# A helical minibinder against carbon monoxide dehydrogenase subunit G

The starting design was a helical minibinder of 89 residues, modelled against carbon monoxide dehydrogenase subunit G from Pseudomonadota.

Target sequence: MDLTGSYTIPAKQSAVWAALNDPDILKECIPGCETLSMLSETEFAATIVAKIGPLKARFTGRVELSEIDPDNGYRIRGEGSGGVAGFAKGGARVHLQGAGDGTVLTYEIEAQISGKLAQLGSRLITGVVNSMAEKFFTTLVSKVTLGGPTEDGSSNA

Starting binder sequence: EKYLDFDEYMENEKKRELFERQFDILRAFVETMDGLPEDELEPRRLEAEEEIKREFKEFRGVSREDYESIFEPMTELIRILIEAYRRER

The predicted pose of the binder on its target:
């Protein structure tokens, strides 16, 4: 399946880029992420608990960054295994462009899943992936706009 | 809500067999939904839920805890699948 979208973020492009490359921020943005470890500057290992309605499945896998254009974007590719629940494979392209005092983030996501979860059909799975993407980016916007937990929120305009 | 954890059911052979049978009912339900008119969705949901209920009644060695931890998530999944199907129509 394929998902695209954009966000206008009231933060400088360099701040958005730094957040996208900060493993602590990334771990907070990924729904259900239990562990996120850097294996190198371009490779991560992760464990994510995916929730699909009343089901949950633990996926363990790797993510690799490529086509890195500092401040401007990168490509993400990854795969993970959830055992009987299935195997997930996918990627994303993320692009940042400055717009005044803010940043426009655009993304394209592709994902495939196999195994038991795939048997529930693409309608449900697409909804789950879309929800995870929305949570990722809304959390990211919050992290770069509020400057962390000490920001009172009244100064982000 | 209570979650049905794929990993936990792989540890108990009786629970795994029951889960697999229930999941086969869900898969068949998903495969039969394509092209159904709106007025056939509720009857098809009822058929799937009755099949799940029948499978529980016929499956020997299921405790009350197992019944609640498997049956309720499975029937909830059927409702969610119907909603997803309607959203796309």
């Amino acid at each position: 399946m394929d998902l695209t979208g954009s966000y206008t973020i009231p933060a400088k492009q360099s701040a958005v880029w730094a957040a996208l490359n900060d493993p602590d921020i990334l771990k907070e943005c990924i729904p259900g992420c239990e562990t996120l470890s850097m294996l190198s500057e371009t490779e991560f290992a992760a464990t994510i608990v995916a929730k699909i309605g009343p089901l949950k499945a633990r996926f363990t896998g790797r993510v690799e960054l490529s086509e890195i254009d500092p401040d401007n974007g990168y490509r993400i590719r990854g795969e993970g295994s959830g055992g009987v629940a299935g195997f997930a494979k996918g990627g994303a392209r993320v692009h940042l462009q400055g717009a005044g005092d803010g940043t426009v983030l655009t993304y394209e996501i592709e994902a495939q899943i196999s195994g038991k979860l795939a048997q529930l059909g693409s309608r449900l799975i697409t909804g789950v992936v879309n929800s995870m993407a929305e949570k990722f980016f809304t959390t990211l916007v919050s992290k770069v706009t509020l400057g962390g937990p000490t920001e009172d929120g009244s100064s982000n305009a | 809500e209570k979650y049905l954890d794929f990993d936990e059911y792989m540890e108990n052979e009786k629970k795994r067999e029951l889960f697999e049978r229930q999941f086969d009912i869900l898969r068949a339900f998903v495969e039969t939904m394509d092209g159904l008119p709106e007025d056939e969705l509720e009857p098809r949901r009822l058929e799937a839920e009755e099949e799940i209920k029948r499978e529980f009644k016929e499956f020997r060695g299921v405790s009350r805890e197992d019944y609640e931890s498997i049956f309720e998530p499975m029937t909830e999944l059927i409702r969610i699948l119907i909603e997803a199907y309607r959203r796309e129509r």

The binder's N-terminal segment lay along a target strand, where binder Leu4 and Phe6 formed backbone hydrogen bonds with target Lys56. Pro73, Glu76 and Leu77 of binder helix 4 gathered around target Pro54 in the adjoining loop. Binder helix 2 met a target helix, covering its Leu120 with Phe23, Leu26 and Val30. Salt bridges flanked this nonpolar patch, linking binder Glu20 to target Lys116, and binder Asp34 and Glu88 to target Arg123.

All structures and binding effects described here were predicted by computation, not observed in experiments. Each variant was made from the current lead, initially the starting design, and compared with it.

## The strand edge and the nonpolar face

F6I/E88D left predicted affinity about the same. Binder Phe6 had touched target Leu55, Ala57, Ala85, Lys116 and Leu117, whereas the smaller isoleucine kept only the Ala85 contact and the backbone bond to Lys56. Binder Asp88 still paired with target Arg123, although the salt bridge from binder Glu20 was lost. Neither mutation was kept.

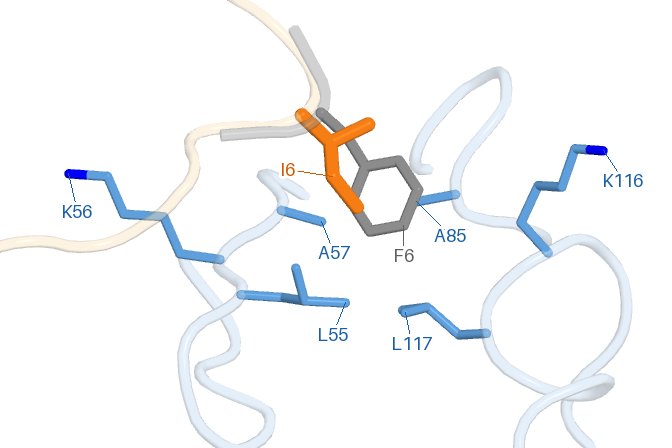
F6I near target Leu55, Lys56 and Ala85, with the old side chain in gray, the new one in orange and target residues in blue. Here and below, any dashes link polar atoms that lie close in one sampled model; some don't hold up in repeat predictions, and the text doesn't count them.

F6A/F23L/Y85F underperformed the starting design in silico by a wide margin. The variant could not be placed reliably on the target, so its contacts were unknown. Removing the rings of both binder Phe6 and Phe23, the latter previously against target Lys116, Gln119 and Leu120, may have stripped away too much nonpolar surface.

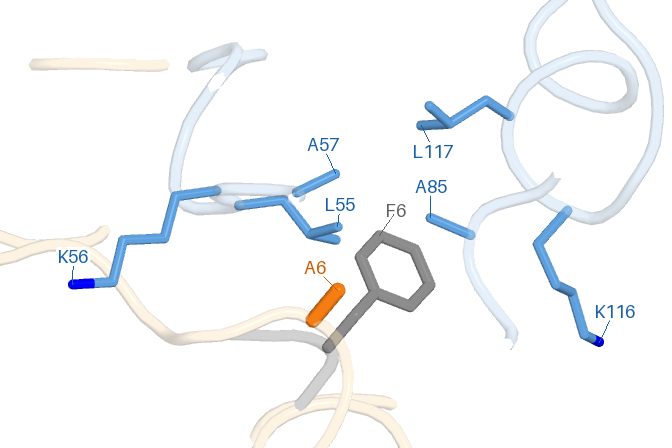
F6A, shown with target Leu55, Ala57, Ala85 and Leu117.

Predicted affinity was much lower for D7W/L26F. Binder Asp7 had only grazed target Arg58, while binder Leu26 had rested on target Leu120. Both replacements added bulk and might have crowded the interface, but no dependable model of the complex emerged to show it.

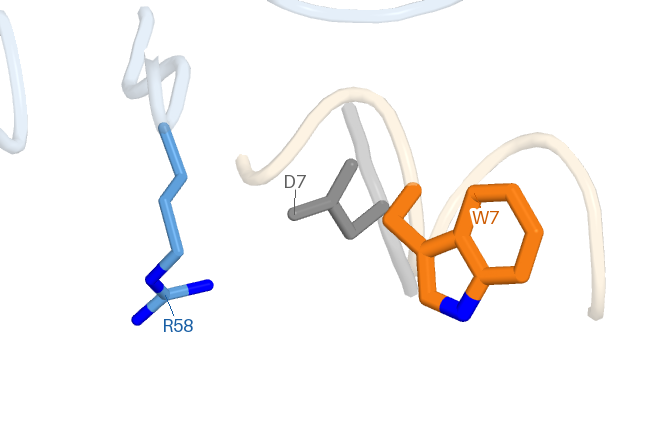
D7W, shown with target Arg58.

M10T/P73A/Y85R outperformed the starting design in silico and became the current lead. Binder Thr10, Ala73 and Arg85 retained their predecessors' contacts with target Val84, Pro54 and Arg123, respectively. Binder Phe23 now reached target Leu55, while binder Glu20 lost its salt bridge. Replacing a proline may have eased the geometry of helix 4, but no mutation could be credited separately.

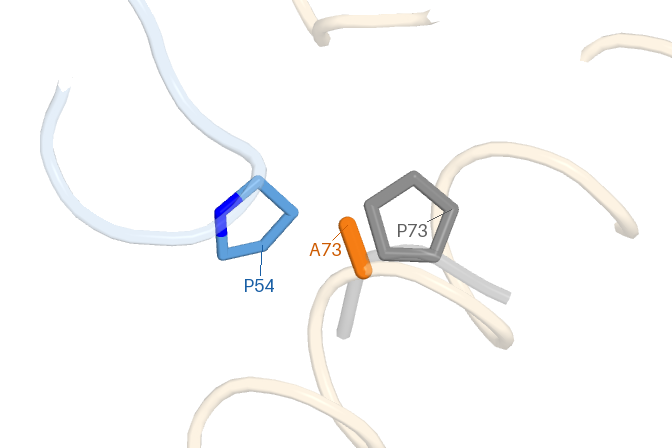
P73A beside target Pro54.

With Y3L/L77Q, predicted affinity fell far below that of the new lead. Binder Tyr3 had lain against target Lys51, Pro54 and Lys56, and binder Leu77 against target Pro54 and Leu55. The variant had no credible bound arrangement. A polar glutamine was plausibly a poor match for the nonpolar surface that Leu77 had covered.

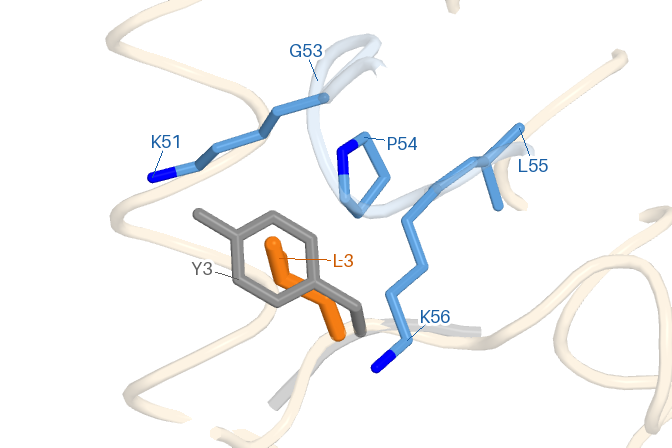
Y3L, shown with target Lys51, Pro54 and Lys56.

## Around target Lys116

E20N/E88P performed on a par with the current lead in silico and was not retained. Binder Asn20 hydrogen-bonded to target Lys116, which the glutamate had simply leaned against. Binder Pro88 gave up both the packing and the salt bridge with target Arg123, suggesting that this ion pair was dispensable or that its loss was offset.

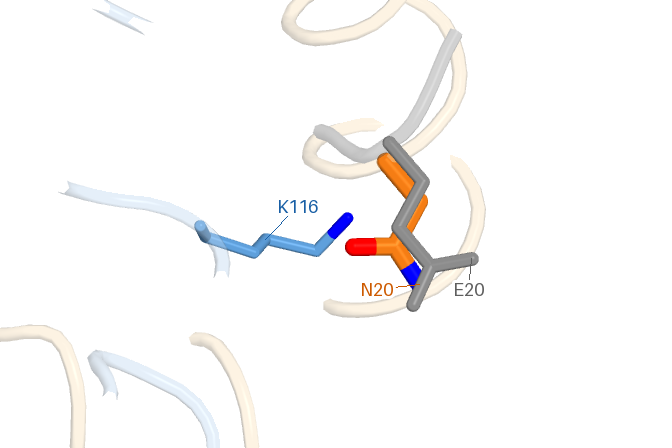
E20N beside target Lys116.

Predicted affinity was higher with F6I/R16G, which became the current lead and carried M10T/P73A/Y85R forward. Binder Ile6 preserved the backbone bond to target Lys56 and settled against target Leu55 and Val84. Binder Glu20 regained its salt bridge to target Lys116, and binder Arg27 its hydrogen bond to target Gln119, while binder Phe23 left target Leu55. Binder position 16 made no lasting target contact before or after. Since F6I had brought no gain alongside E88D, the benefit could have come from Gly16 or from the isoleucine's new context.

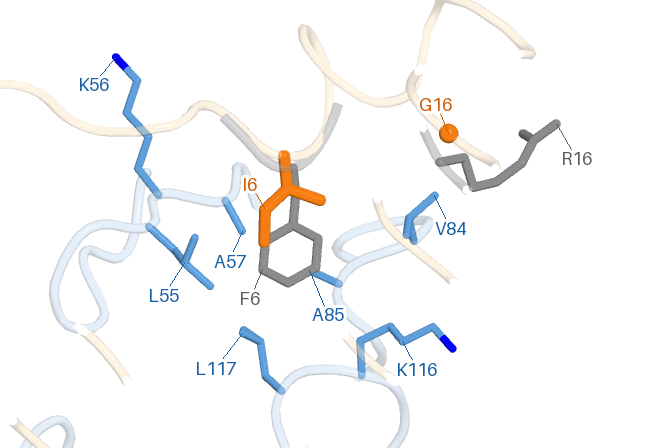
F6I and R16G, shown with target Leu55, Lys56, Val84 and Lys116.

## The loop at target Pro54

E76R/E83R lowered predicted affinity sharply. Binder Arg76 touched target Pro54 as the glutamate had, and binder position 83 stayed off the target, so the contacts offered no explanation. Reversing both charges did make the binder more positive, probably a disadvantage against a site rich in lysine and arginine.

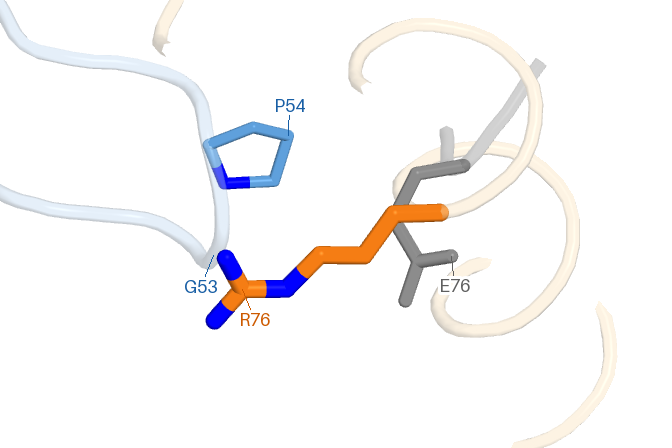
E76R beside target Gly53 and Pro54.

The variant E20S/E76R underperformed the current lead in silico. Binder Ser20 replaced the salt bridge to target Lys116 with a hydrogen bond, and binder Arg76 remained on target Pro54. Binder Ile80 reached target Gly53, and binder Ile6 shifted from target Val84 to Ala85. Loss of negative charge was again a possible cause.

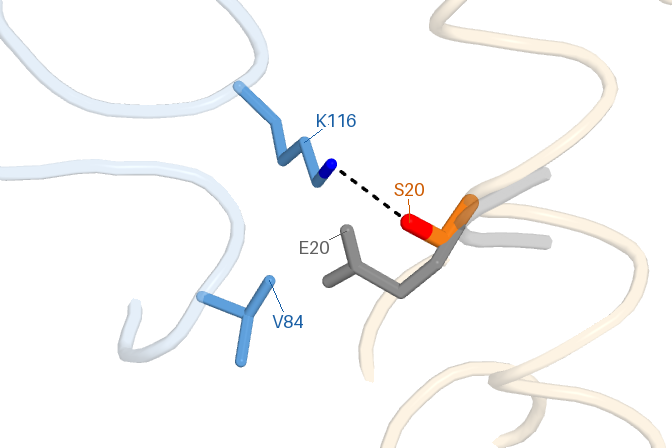
E20S, shown with target Val84 and Lys116.

For V30M/E76M, predicted affinity was far lower. Binder Met30 and Met76 maintained the contacts with target Leu120 and Pro54, respectively. Binder Tyr3 and Ile6 gained packing, but binder Leu26 lost its hold on target Leu120. The longer side chain at position 30 may have disturbed that patch, and removing the charge at position 76 may also have mattered.

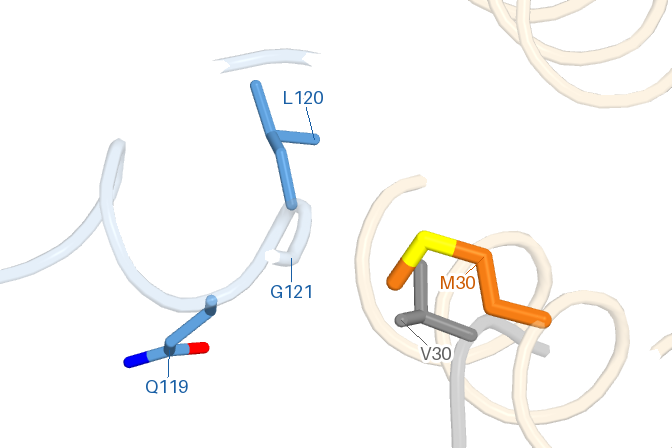
V30M near target Gln119, Leu120 and Gly121.

E76R/L81Q/A84L underperformed heavily in silico. The enlarged binder Leu84 lay against target Arg123 and Leu124, but binder Gln81 only brushed Leu124, on which Leu81 had rested, and binder Val30 parted from target Leu120. Every variant lacking Glu76 had thus lost predicted affinity, which implicated that residue, although it was never mutated alone.

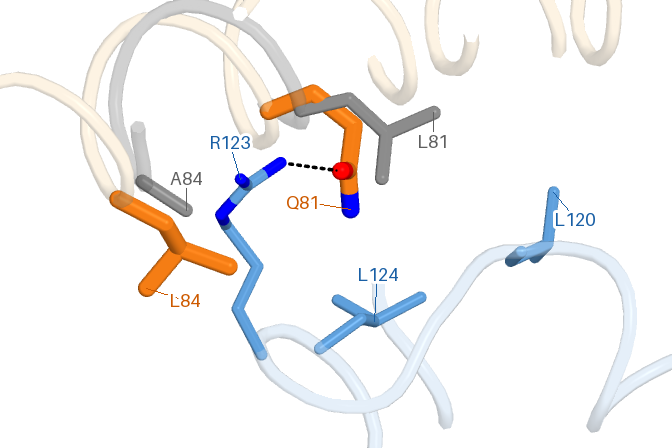
L81Q and A84L, shown with target Leu120, Arg123 and Leu124.

## The binder's N-terminal loop and outer surface

K2H/D24N/R45K had lower predicted affinity than the current lead. Binder His2, like the lysine before it, scarcely reached target Pro54, and the other mutated positions had no persistent target contact. Binder Ile6 moved from target Val84 to Ala85, but the contacts gave no clear reason for the decline.

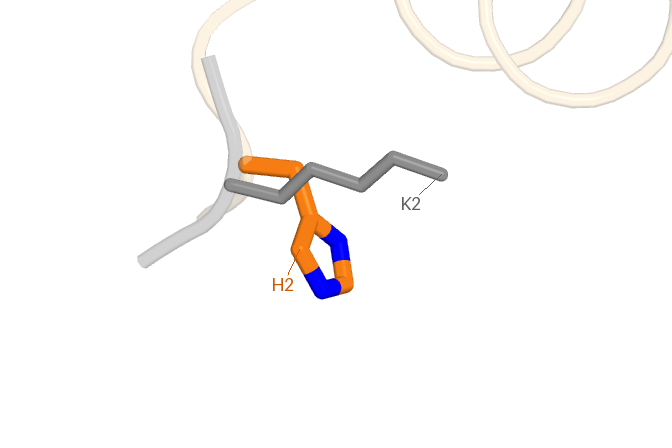
K2H in the binder, with no target residue near enough to be drawn.

Y3L/E20Y roughly matched the current lead in silico and was not adopted. Binder Leu3 covered target Lys51, Pro54 and Lys56 as tyrosine had, and binder Tyr20 exchanged a salt bridge for packing against target Val84 and Lys116. Binder Arg27 lost its hydrogen bond, and binder Leu81 its contact with target Leu124. The tolerance of Leu3 here pointed to L77Q as the likelier source of damage in Y3L/L77Q.

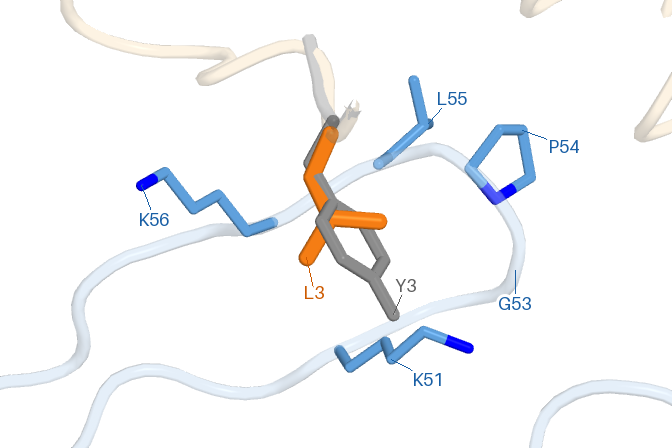
Y3L alongside target Lys51, Pro54 and Lys56.

Predicted affinity dropped with K2H/Q22A/R87A. Binder position 2 still only skimmed target Pro54, and positions 22 and 87 engaged the target neither before nor after. Binder Ile6 traded target Val84 for Ala85 and Leu117. The effect was presumably indirect, perhaps acting through the binder's own structure.

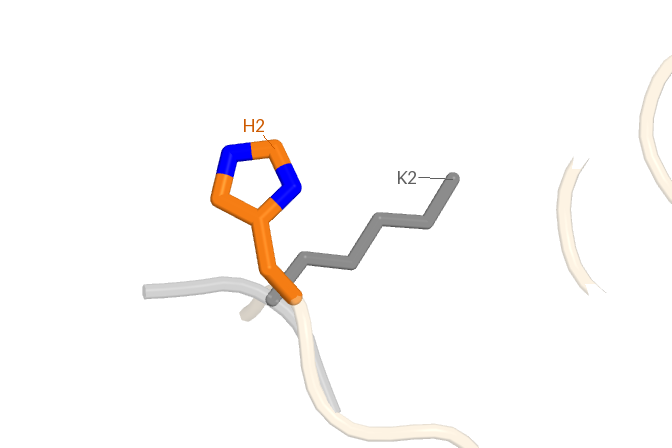
K2H in the binder's N-terminal loop, with no target residue within drawing distance.

## Target Leu55 and the helix around Arg123

I6V/E88M greatly underperformed the current lead in silico. Binder Val6 kept the backbone bond to target Lys56 and the contact with Leu55, but touched Ala85 in place of Val84. Binder Met88 lay on target Arg123 without forming a salt bridge. Because an earlier lead had tolerated losing that bridge, the shorter side chain at position 6 was the stronger suspect.

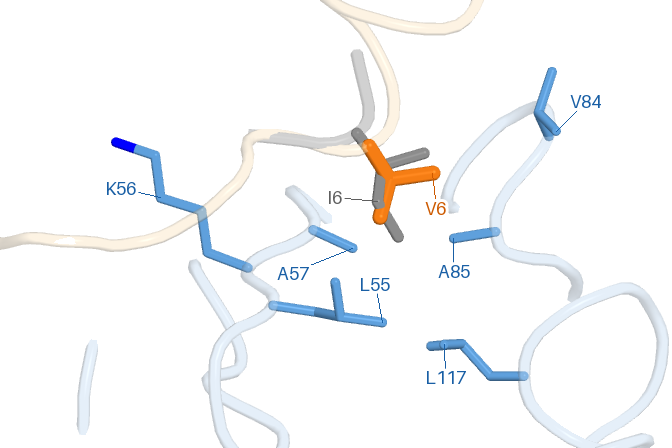
I6V among target Leu55, Lys56, Val84 and Ala85.

I6V/E20D/L81Q gave much lower predicted affinity. Binder Val6 had no stable target contact, even through its backbone, and the shortened binder Asp20 hardly reached target Lys116. Binder Gln81 lay against target Arg123 instead of Leu124, and binder Val30 and Arg85 lost their packing. Losses so widely spread suggested that the whole binder had shifted.

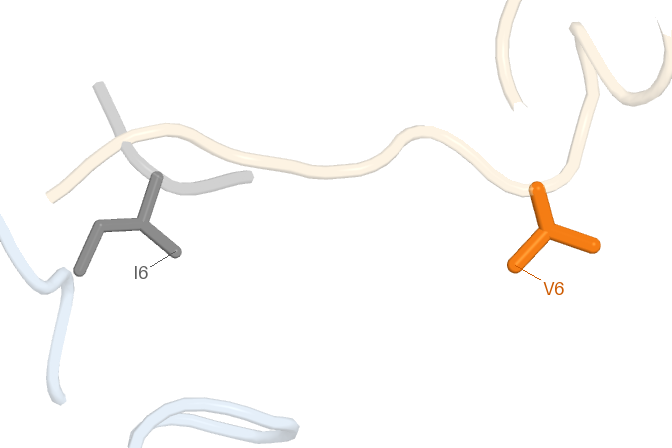
I6V, with the previous binder superimposed on the new pose and no target residue close enough to be drawn.

With K2H/K15R/L81Q, predicted affinity was essentially unchanged, and the current lead stayed in place. Binder Gln81 held the contact with target Leu124 and hydrogen-bonded to the backbone of target Leu120, while binder His2 and Arg15 had little or no contact. Binder Phe19 reached target Lys116, and binder Arg27 lost its hydrogen bond. Glutamine thus seemed acceptable at position 81 when its amide found a partner, though the other L81Q variants had also carried suspect mutations at position 6 or 76.

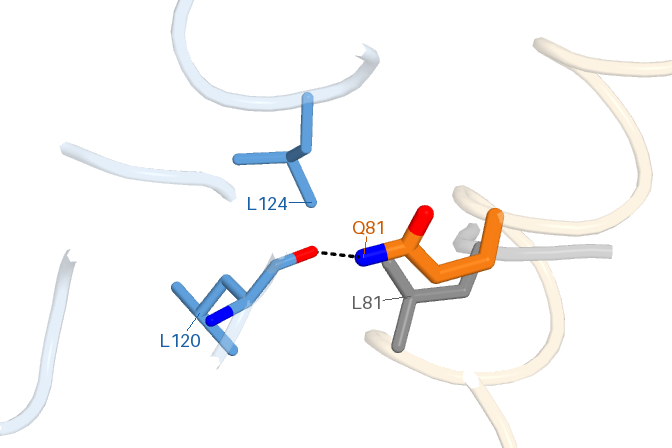
L81Q beside target Leu120 and Leu124.

## The interface as a whole

The best design overall carried F6I/M10T/R16G/P73A/Y85R. Its predicted affinity was far higher than that of the starting design, and its interface was modelled with confidence.

Final binder sequence: EKYLDIDEYTENEKKGELFERQFDILRAFVETMDGLPEDELEPRRLEAEEEIKREFKEFRGVSREDYESIFEAMTELIRILIEARRRER

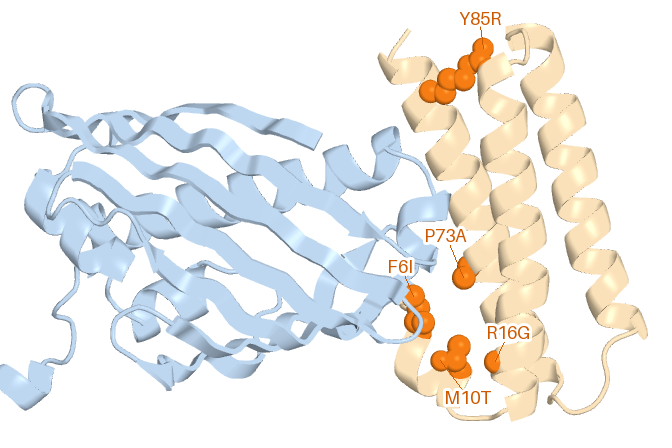
The final complex, with the target in pale blue, the binder in pale orange and the side chains that differ from the start as orange spheres.

The predictions favored a binder that joined backbone pairing along the target strand to nonpolar packing around target Pro54, Leu55 and Leu120. Binder Leu4 and Ile6 supplied the pairing. Position 6 suited a substantial hydrophobic side chain, isoleucine or phenylalanine, whereas variants with valine or alanine fared poorly. Binder Phe23, Leu26 and Val30 covered target Leu120, and binder Ala73 and Leu77 met target Pro54. Resizing the residues on Leu120 or making position 77 polar accompanied large predicted losses, always in combination with other mutations.

At the rim, the predictions favored acidic residues facing this basic site, with binder Glu20 at target Lys116 and binder Asp34 and Glu88 at target Arg123. Asp34 was never varied, while binder positions 3, 20, 81 and 88 each accepted a substitute in some setting. On this computed evidence, the changes to avoid were shrinking binder position 6 below isoleucine, disturbing the nonpolar center, and replacing binder Glu76 with a basic or nonpolar residue.